The target is a protein-tyrosine-phosphatase from Bacillales: MKKVVFICLGNICRSPMAEAIFRDLVKQQNLEAAFTIDSAGTAGWHEGERPHKGTLAKLREHDISTEGMYSRPLTKEDSERFDYFICMDESNVENTRRILGGDKEVLRLLDLTTHTVKEVPDPYYTGDFEETYQLCLEGCTKLLEKLC

The starting binder is a nanobody (VHH), numbered sequentially along its chain: EVQLVESGGGLVQPGGSLRLSCAASGVDSSNSLMGWFRQAPGKGREFVATHVWSSRRDRTNYADSVKGRFTISRDNAGNSVYLQMNSLRAEDTAVYYCLFTSPDDEYGYEEYKYWGQGTQVTVSS

Structure prediction before any mutation:
Amino acid sequence: MKKVVFICLGNICRSPMAEAIFRDLVKQQNLEAAFTIDSAGTAGWHEGERPHKGTLAKLREHDISTEGMYSRPLTKEDSERFDYFICMDESNVENTRRILGGDKEVLRLLDLTTHTVKEVPDPYYTGDFEETYQLCLEGCTKLLEKLC
Amino acid sequence: EVQLVESGGGLVQPGGSLRLSCAASGVDSSNSLMGWFRQAPGKGREFVATHVWSSRRDRTNYADSVKGRFTISRDNAGNSVYLQMNSLRAEDTAVYYCLFTSPDDEYGYEEYKYWGQGTQVTVSS
Repeated sequence: MKKVVFICLGNICRSPMAEAIFRDLVKQQNLEAAFTIDSAGTAGWHEGERPHKGTLAKLREHDISTEGMYSRPLTKEDSERFDYFICMDESNVENTRRILGGDKEVLRLLDLTTHTVKEVPDPYYTGDFEETYQLCLEGCTKLLEKLC
Repeated sequence: EVQLVESGGGLVQPGGSLRLSCAASGVDSSNSLMGWFRQAPGKGREFVATHVWSSRRDRTNYADSVKGRFTISRDNAGNSVYLQMNSLRAEDTAVYYCLFTSPDDEYGYEEYKYWGQGTQVTVSS
């Protein structure tokens, strides 16, 4: 069982995008039984909210389900529930390590890729959900290769 | 018509227990979130506990201030949610609001969101 959680600031834009894409990739390879997949935010501002409408619209364009997805904060207890903490940017990494306080593996998603740019920009501010989708797709593809 | 009926609030001494209930009618509980938020006098509404009903995996989440003391549960039909509150403290005094929210379809671009009218919990010696 591979236990993966995607992390960004608010858990409405980037980490839900990555979660949904990764779950869909795992489903396409019939590996659902081998993975636990979730997402969380380093801030708890959006607890209980659905993903951002921009993220939802982009995922709908690609027929990717967001079933059961609601924003939640990352907590210390997540260190006991997950093995891989996949962050969108360096600030997410720093805050994740602070919250968990442990020795769990914390990675930036795009570090798994050959891109020279290693952070997923926050489309909440850029407005560019297509860029977020493409970067998350590439990163999640590499993540699946790593964990298989 | 959607209705959320809350019950179980009251006055209790520090260290005591209460069990809150919220029954939702007129809803489809699949892929829905139900939960509890609270609002103390002069403060904003804050998250307490949530339960996500999902065909893939049910999930619960708690605010740090209530972990180990509060337990959220949901009935087999998914239309009612409960909050068992143990080891109550003065700072738990608040109006507790039930939340029901669900997406309109599997892509969830729109959502249904309903709040209860609230039930008062007062922890005082």

The site centers on the target's loop residues E47 to R50 and D63 to Y70, with helical R23, K53, A57 and R60 also taking part. All three binder CDRs and some framework residues meet it. Every structure and outcome here is computed, not measured. Each variant is compared with the baseline, the best design so far.

Binder P103, in CDR3, rests against target R50. May I ask whether P103A is bad news for predicted binding?

Result: No, it's good news, and P103A enters the baseline. Alanine keeps the R50 contact. In CDR1, N31 trades its hydrogen bond to target E67 for bonds to Y70 and the G68 backbone, while S32 also bonds to Y70. Removing the rigid proline may let the loops settle differently.

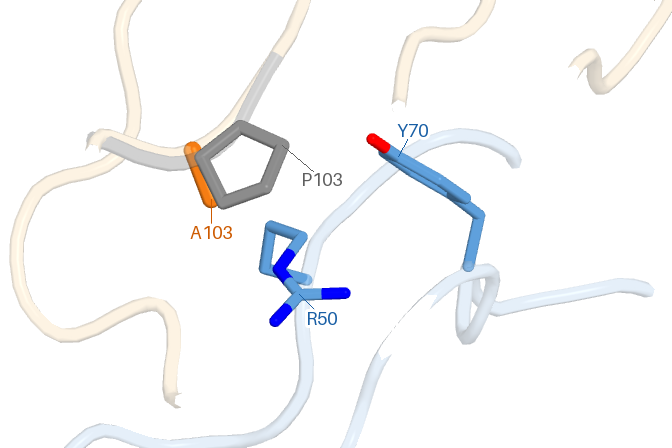
P103A near target R50 and Y70, with the old side chain gray, the new one orange and target residues blue, as in all close-ups. These views use one predicted model apiece and draw its polar contacts as dashes; only those that persist from model to model count as bonds in the text.

In CDR3, S102 grazes target Y70, E111 lies against R50, and Y107 packs against R60, D63 and I64 while its backbone bonds to T66. Is S102E+Y107H+E111V harmful or helpful to the modelled complex?

Result: Very harmful. No reliable binding pose emerges. Y107 has the most extensive contacts to lose, but this variant cannot separate the three mutations.

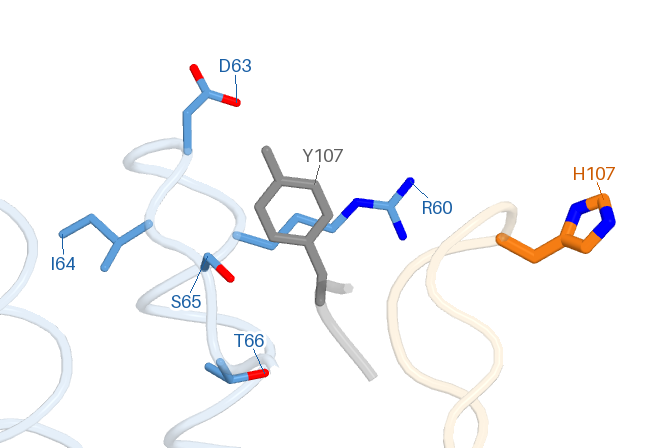
Y107H, overlaid on the baseline pose, with target R60 and D63 to T66.

CDR2's R57 forms salt bridges with target E19 and D38 and bonds to the I37 and G68 backbones, but sits near positive R23. CDR1's D28 has no stable contact, and S102 skims Y70. How is predicted binding affected by D28T+R57S+S102G?

Result: It isn't, really, so the baseline stays. T28 and S57 make no lasting contact, and G102 still skims Y70. Binder R59 picks up a bond to the G68 backbone. That, with relief of repulsion from R23, may offset the lost salt bridges.

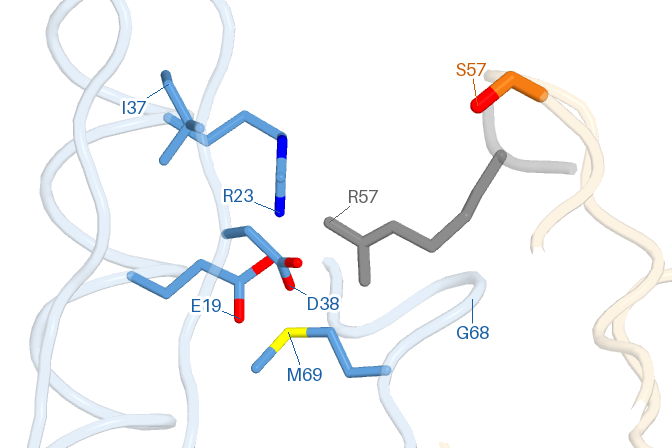
R57S with target E19, R23, I37, D38, G68 and M69.

Binder S54, in CDR2, sits against target E67. Does S54Q compromise predicted recognition of the target?

Result: Yes, severely. The binder finds no convincing placement. Glutamine is polar like serine but considerably longer, so the likely problem is lack of room beside the target loop.

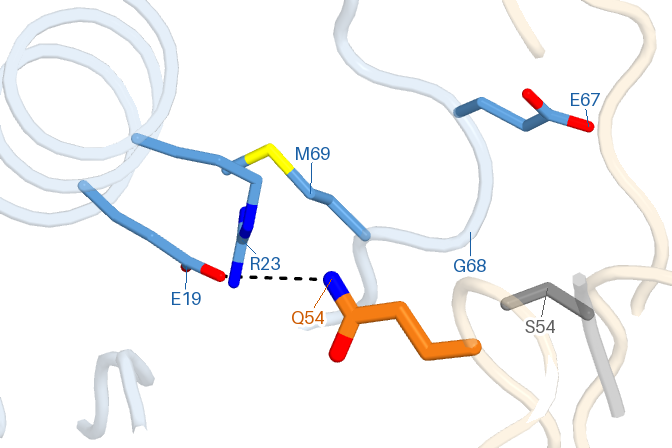
S54Q with target E19, R23 and E67 to M69.

Its neighbor S55 hydrogen-bonds to target E67 through both backbone and side chain. Would S55P be bad news for predicted binding?

Result: Yes, very bad news, with no dependable pose. Proline has neither a hydroxyl nor a backbone NH to donate, and it restricts the loop's shape. Any of these could undo the hold on E67.

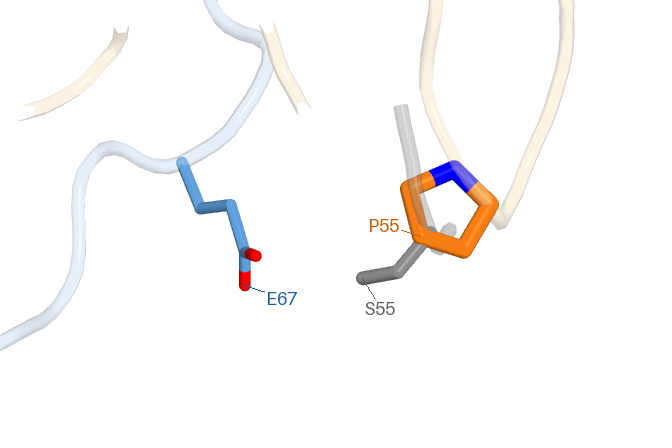
S55P beside target E67.

In CDR1, N31 packs against target E67 and hydrogen-bonds to Y70 and the G68 backbone. Is N31W harmful or helpful to the modelled complex?

Result: Harmful, by a wide margin. The complex no longer takes a well-defined form. Tryptophan probably cannot fit where the compact amide sits, or reproduce its hydrogen bonds.

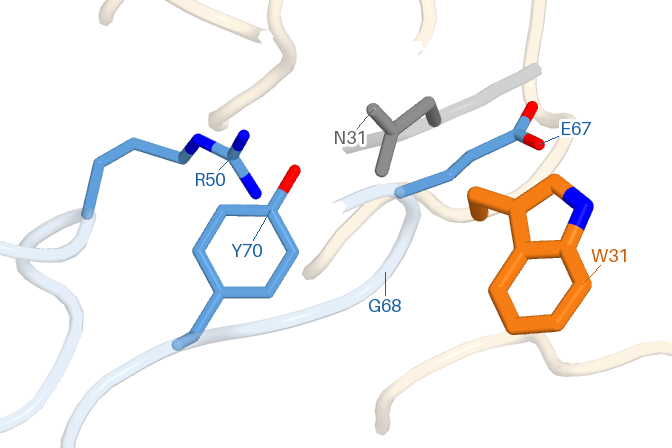
N31W with target R50, E67, G68 and Y70.

Neither D28 nor CDR2's W53 holds a steady contact, while R57 bridges to target E19 and D38 close to R23. How is predicted binding affected by D28T+W53R+R57S?

Result: Positively, and all three join P103A in the baseline. None of the new side chains engages the target consistently. Binder R59 exchanges its D38 salt bridge for a bond to the G68 backbone, and Y109 packs against K53. The earlier neutral variant shared D28T and R57S, which hints at W53R, but it also carried S102G. The contacts do not clearly explain the gain.

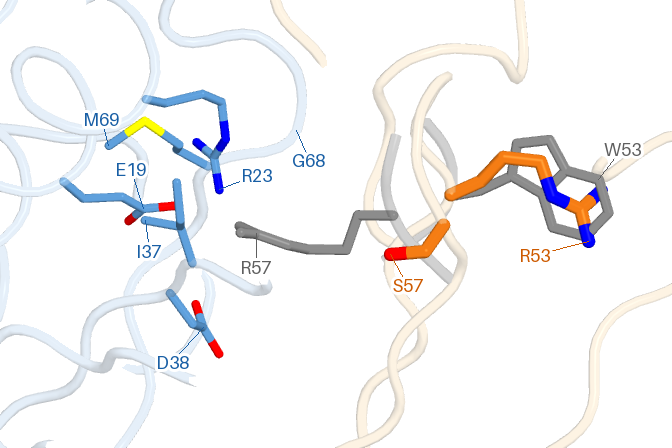
R57S and W53R with target E19, R23, I37, D38, G68 and M69.

S55 bonds to target E67, and R56 forms a salt bridge with it while leaning on R23. In CDR3, the E106 backbone bonds to target S65, T66 and E67. Does S55H+R56H+E106R compromise predicted recognition?

Result: Yes, badly, and no credible pose remains. All three positions hold the same target loop, so disturbing them together plausibly releases it, though their separate effects are unknown.

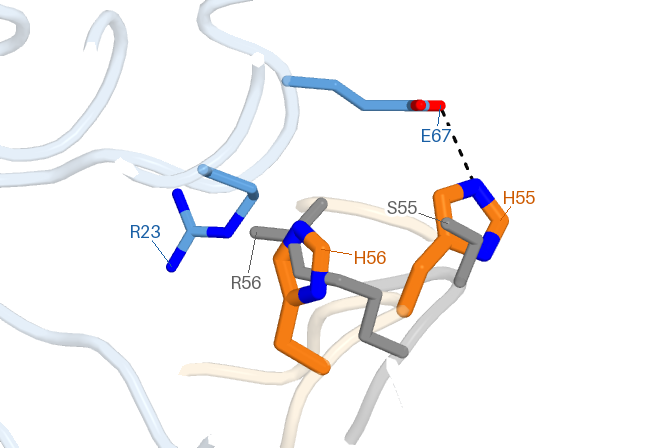
R56H and S55H with target R23 and E67.

Binder Y107 lies against target R60, D63 and I64, with its backbone bonded to T66. Is Y107H, on its own, bad news for predicted binding?

Result: Yes, very bad news. This mutation alone is enough to leave the pose unresolved, so it could account for the earlier loss with S102E+Y107H+E111V. Histidine's smaller, more polar ring probably cannot fill tyrosine's place.

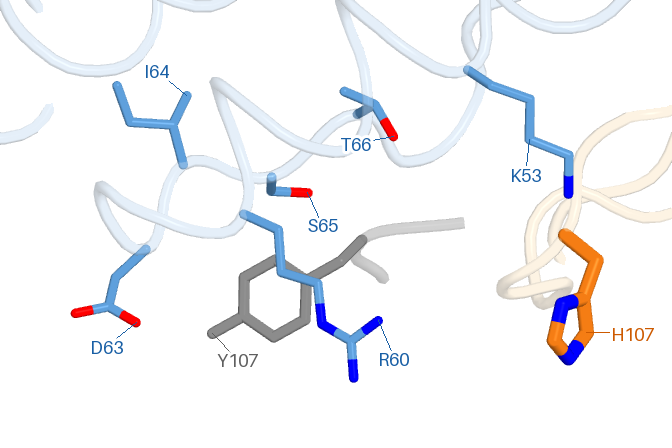
Y107H, overlaid on the baseline pose, with target K53, R60 and D63 to T66.

Binder S102 makes only glancing contact with target Y70. Is S102G alone harmful or helpful to the modelled complex?

Result: Neither; it is roughly neutral and is not kept. Glycine still brushes Y70, and binder E110 loses its salt bridge to K53 at little apparent cost. The serine side chain seems to contribute little.

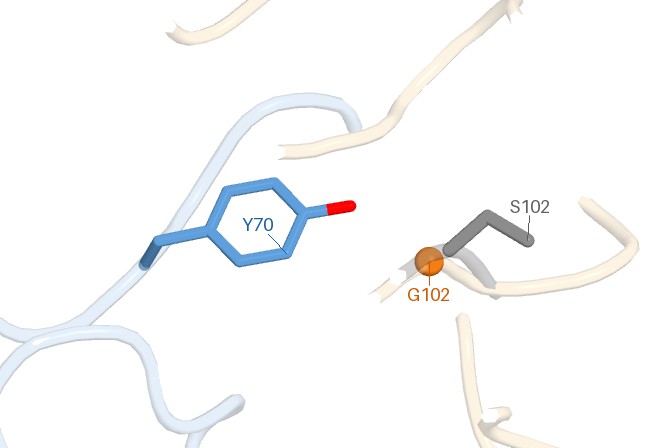
S102G beside target Y70.

CDR1's L33 covers target G48 and Y70, Y107 packs against R60, D63 and I64, and E111 touches R50. How is predicted binding affected by L33M+Y107F+E111D?

Result: Negatively, and strongly so. M33 keeps leucine's contacts, and D111 even adds a salt bridge to R50. F107, however, packs against I64 and S65, losing R60, D63 and the backbone bond to T66. Tyrosine's hydroxyl may help seat the ring among these charged residues, although the other mutations could share the blame.

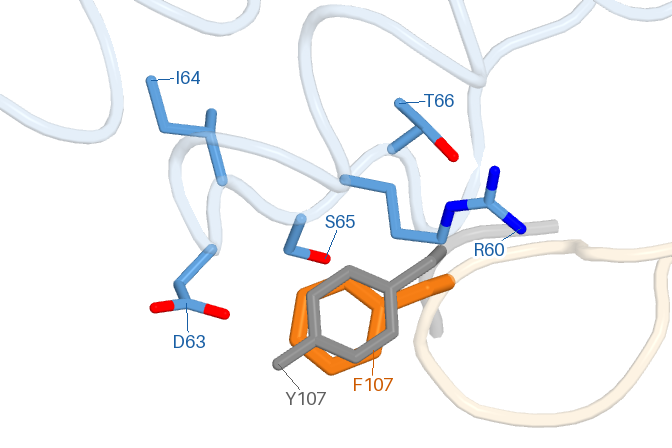
Y107F with target R60 and D63 to T66.

Alongside L33 on target G48 and Y70, and Y107 on R60, D63 and I64, CDR3's Y109 lies against helical K53, L56 and A57. Does L33F+Y107R+Y109F compromise predicted recognition?

Result: Yes, heavily, with no trustworthy pose. Arginine at 107 would put a positive charge near target R60, and phenylalanine at 33 may crowd Y70. Neither explanation is tested separately, nor is the loss of Y109's hydroxyl.

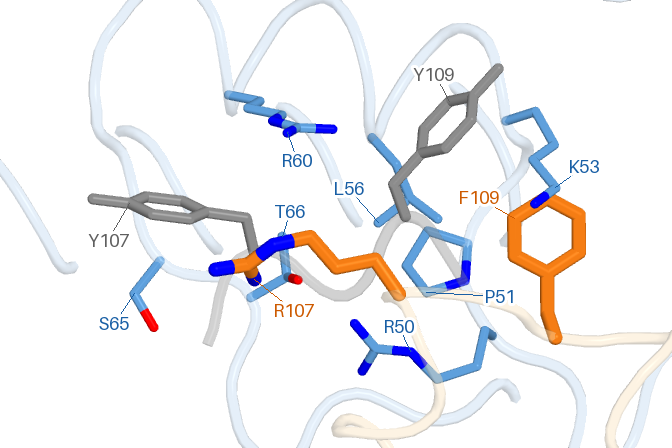
Y109F and Y107R, overlaid on the baseline pose, with target R50, P51, K53, L56, R60, S65 and T66.

Binder D104, in CDR3, has no persistent contact with the target. Might D104P be bad news for predicted binding?

Result: No, neither good nor bad, and the baseline stands. Proline also stays clear of the target. Binder E106 loses its backbone bonds to S65 and E67, and Y109 its packing on K53, which suggests that this part of the interface tolerates some adjustment.

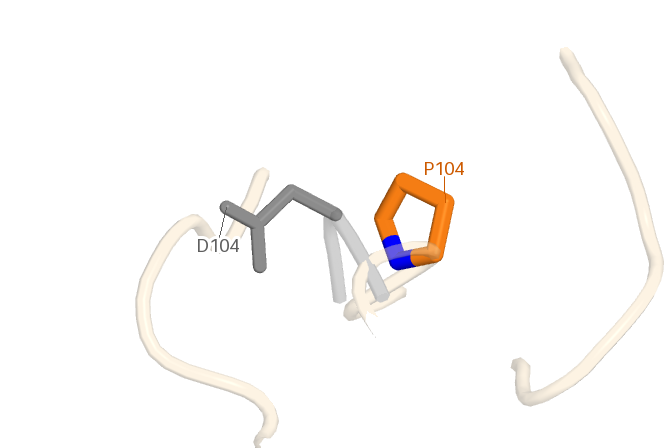
D104P, with no target residue near enough to be drawn.

Binder R56 forms a salt bridge with target E67 and bonds to its backbone, but also presses against like-charged R23. Is R56Y harmful or helpful to the modelled complex?

Result: Neither; it comes out about even and is not adopted. Tyrosine packs against both residues, keeps the bond to the E67 backbone and adds one to R23. Binder R59 regains its D38 salt bridge. Losing an attraction and a repulsion together may roughly cancel.

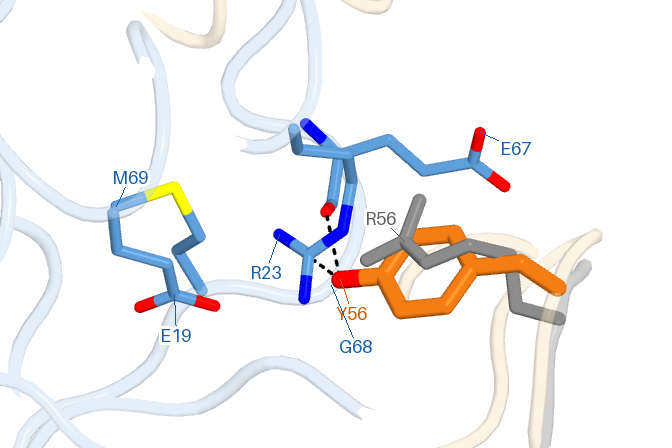
R56Y with target E19, R23 and E67 to M69.

CDR1's S32 lightly touches target Y70. Y107 rests on R60, D63 and I64, and its neighbor G108 skirts R50, L56 and T66. How is predicted binding affected by S32W+Y107Q+G108S?

Result: Very negatively. The binder has no clear placement. Glutamine removes the ring at 107, while the other mutations add bulk where space may be scarce. Any of them could be responsible.

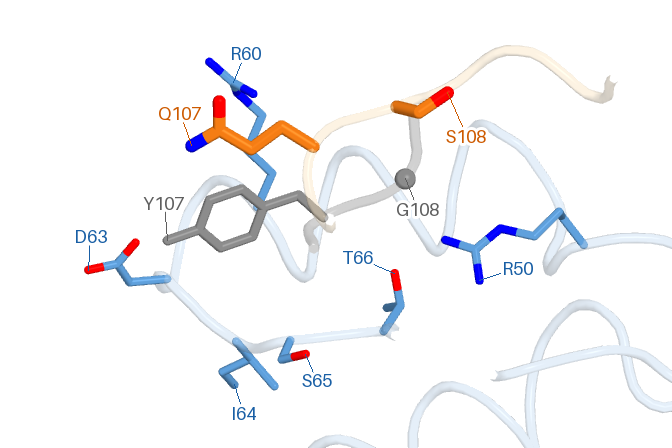
Y107Q and G108S with target R50, R60 and D63 to T66.

Binder T101, in CDR3, packs against target Y70. Does T101R compromise predicted recognition?

Result: No, recognition is predicted to improve, and T101R joins the baseline. Arginine keeps Y70, extends to G48 and E49, and hydrogen-bonds to the G48 backbone. Its length apparently reaches surface that threonine cannot. Its charge may also suit this acidic loop, though no salt bridge appears.

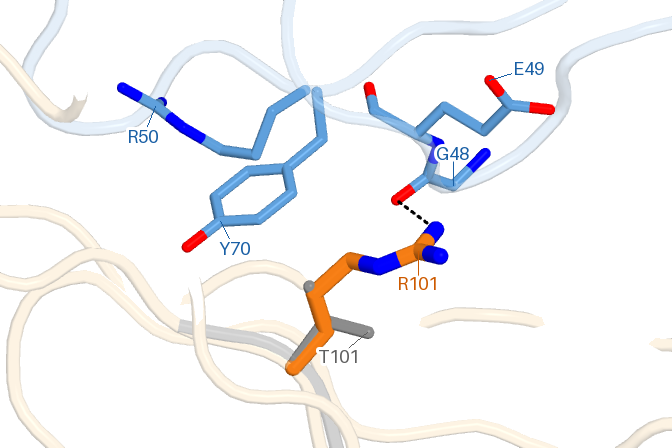
T101R with target G48, E49, R50 and Y70.

Y107 now packs against target R60 and D63 to S65, G108 passes close to R50, L56 and T66, and Y109 rests on K53 and A57. Is Y107H+G108D+Y109N bad news for predicted binding?

Result: Yes, very bad news, again without a reliable pose. Y107H was already damaging alone, so this tells us little about the other two mutations, except that they do not rescue it.

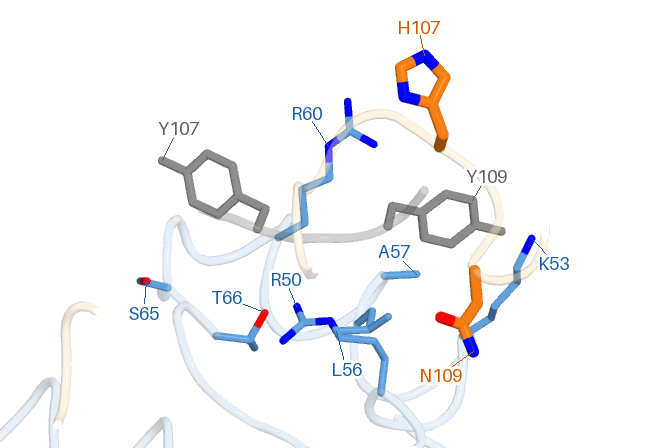
Y107H and Y109N, overlaid on the baseline pose, with target R50, K53, L56, A57, R60, S65 and T66.

The best design overall carries D28T+W53R+R57S+T101R+P103A: EVQLVESGGGLVQPGGSLRLSCAASGVTSSNSLMGWFRQAPGKGREFVATHVRSSRSDRTNYADSVKGRFTISRDNAGNSVYLQMNSLRAEDTAVYYCLFRSADDEYGYEEYKYWGQGTQVTVSS

Its predicted binding is far better than the starting binder's, although the modelled interface is only moderately confident.

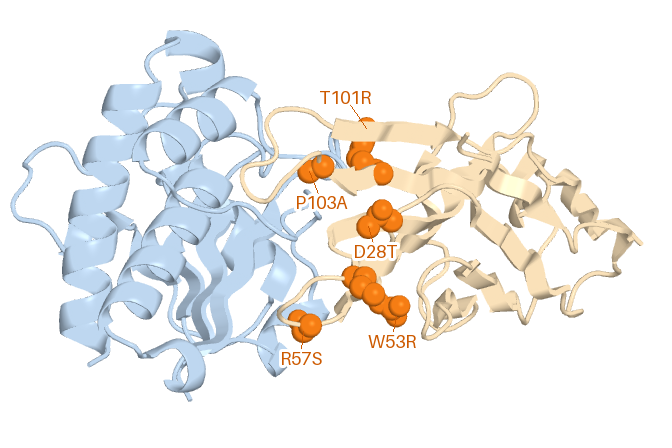
The final complex, with the target pale blue, the binder pale orange and the mutated side chains as orange spheres.

So what does this target want from a binder? The predictions favor a close hold on its D63 to Y70 loop, with compact polar side chains at binder positions 31, 54 and 55 and tyrosine at 107. Every variant replacing Y107 fares far worse, though only histidine is tested alone. Beside target G48, E49 and Y70, the predictions favor a long hydrogen-bond donor, arginine, at 101, and against R50 they prefer alanine to proline at 103. Binder L33, Y109 and the framework contacts with target E47, R72 and E77 complete the interface, but their individual worth is untested.

There appears to be latitude at 102 for glycine, at 104 for proline and at 56 for tyrosine, and R57's salt bridges seem dispensable in the combinations tried. The predictions argue against bulk at 31 or 54, proline at 55, and giving up Y107, even in a variant that gains a salt bridge elsewhere.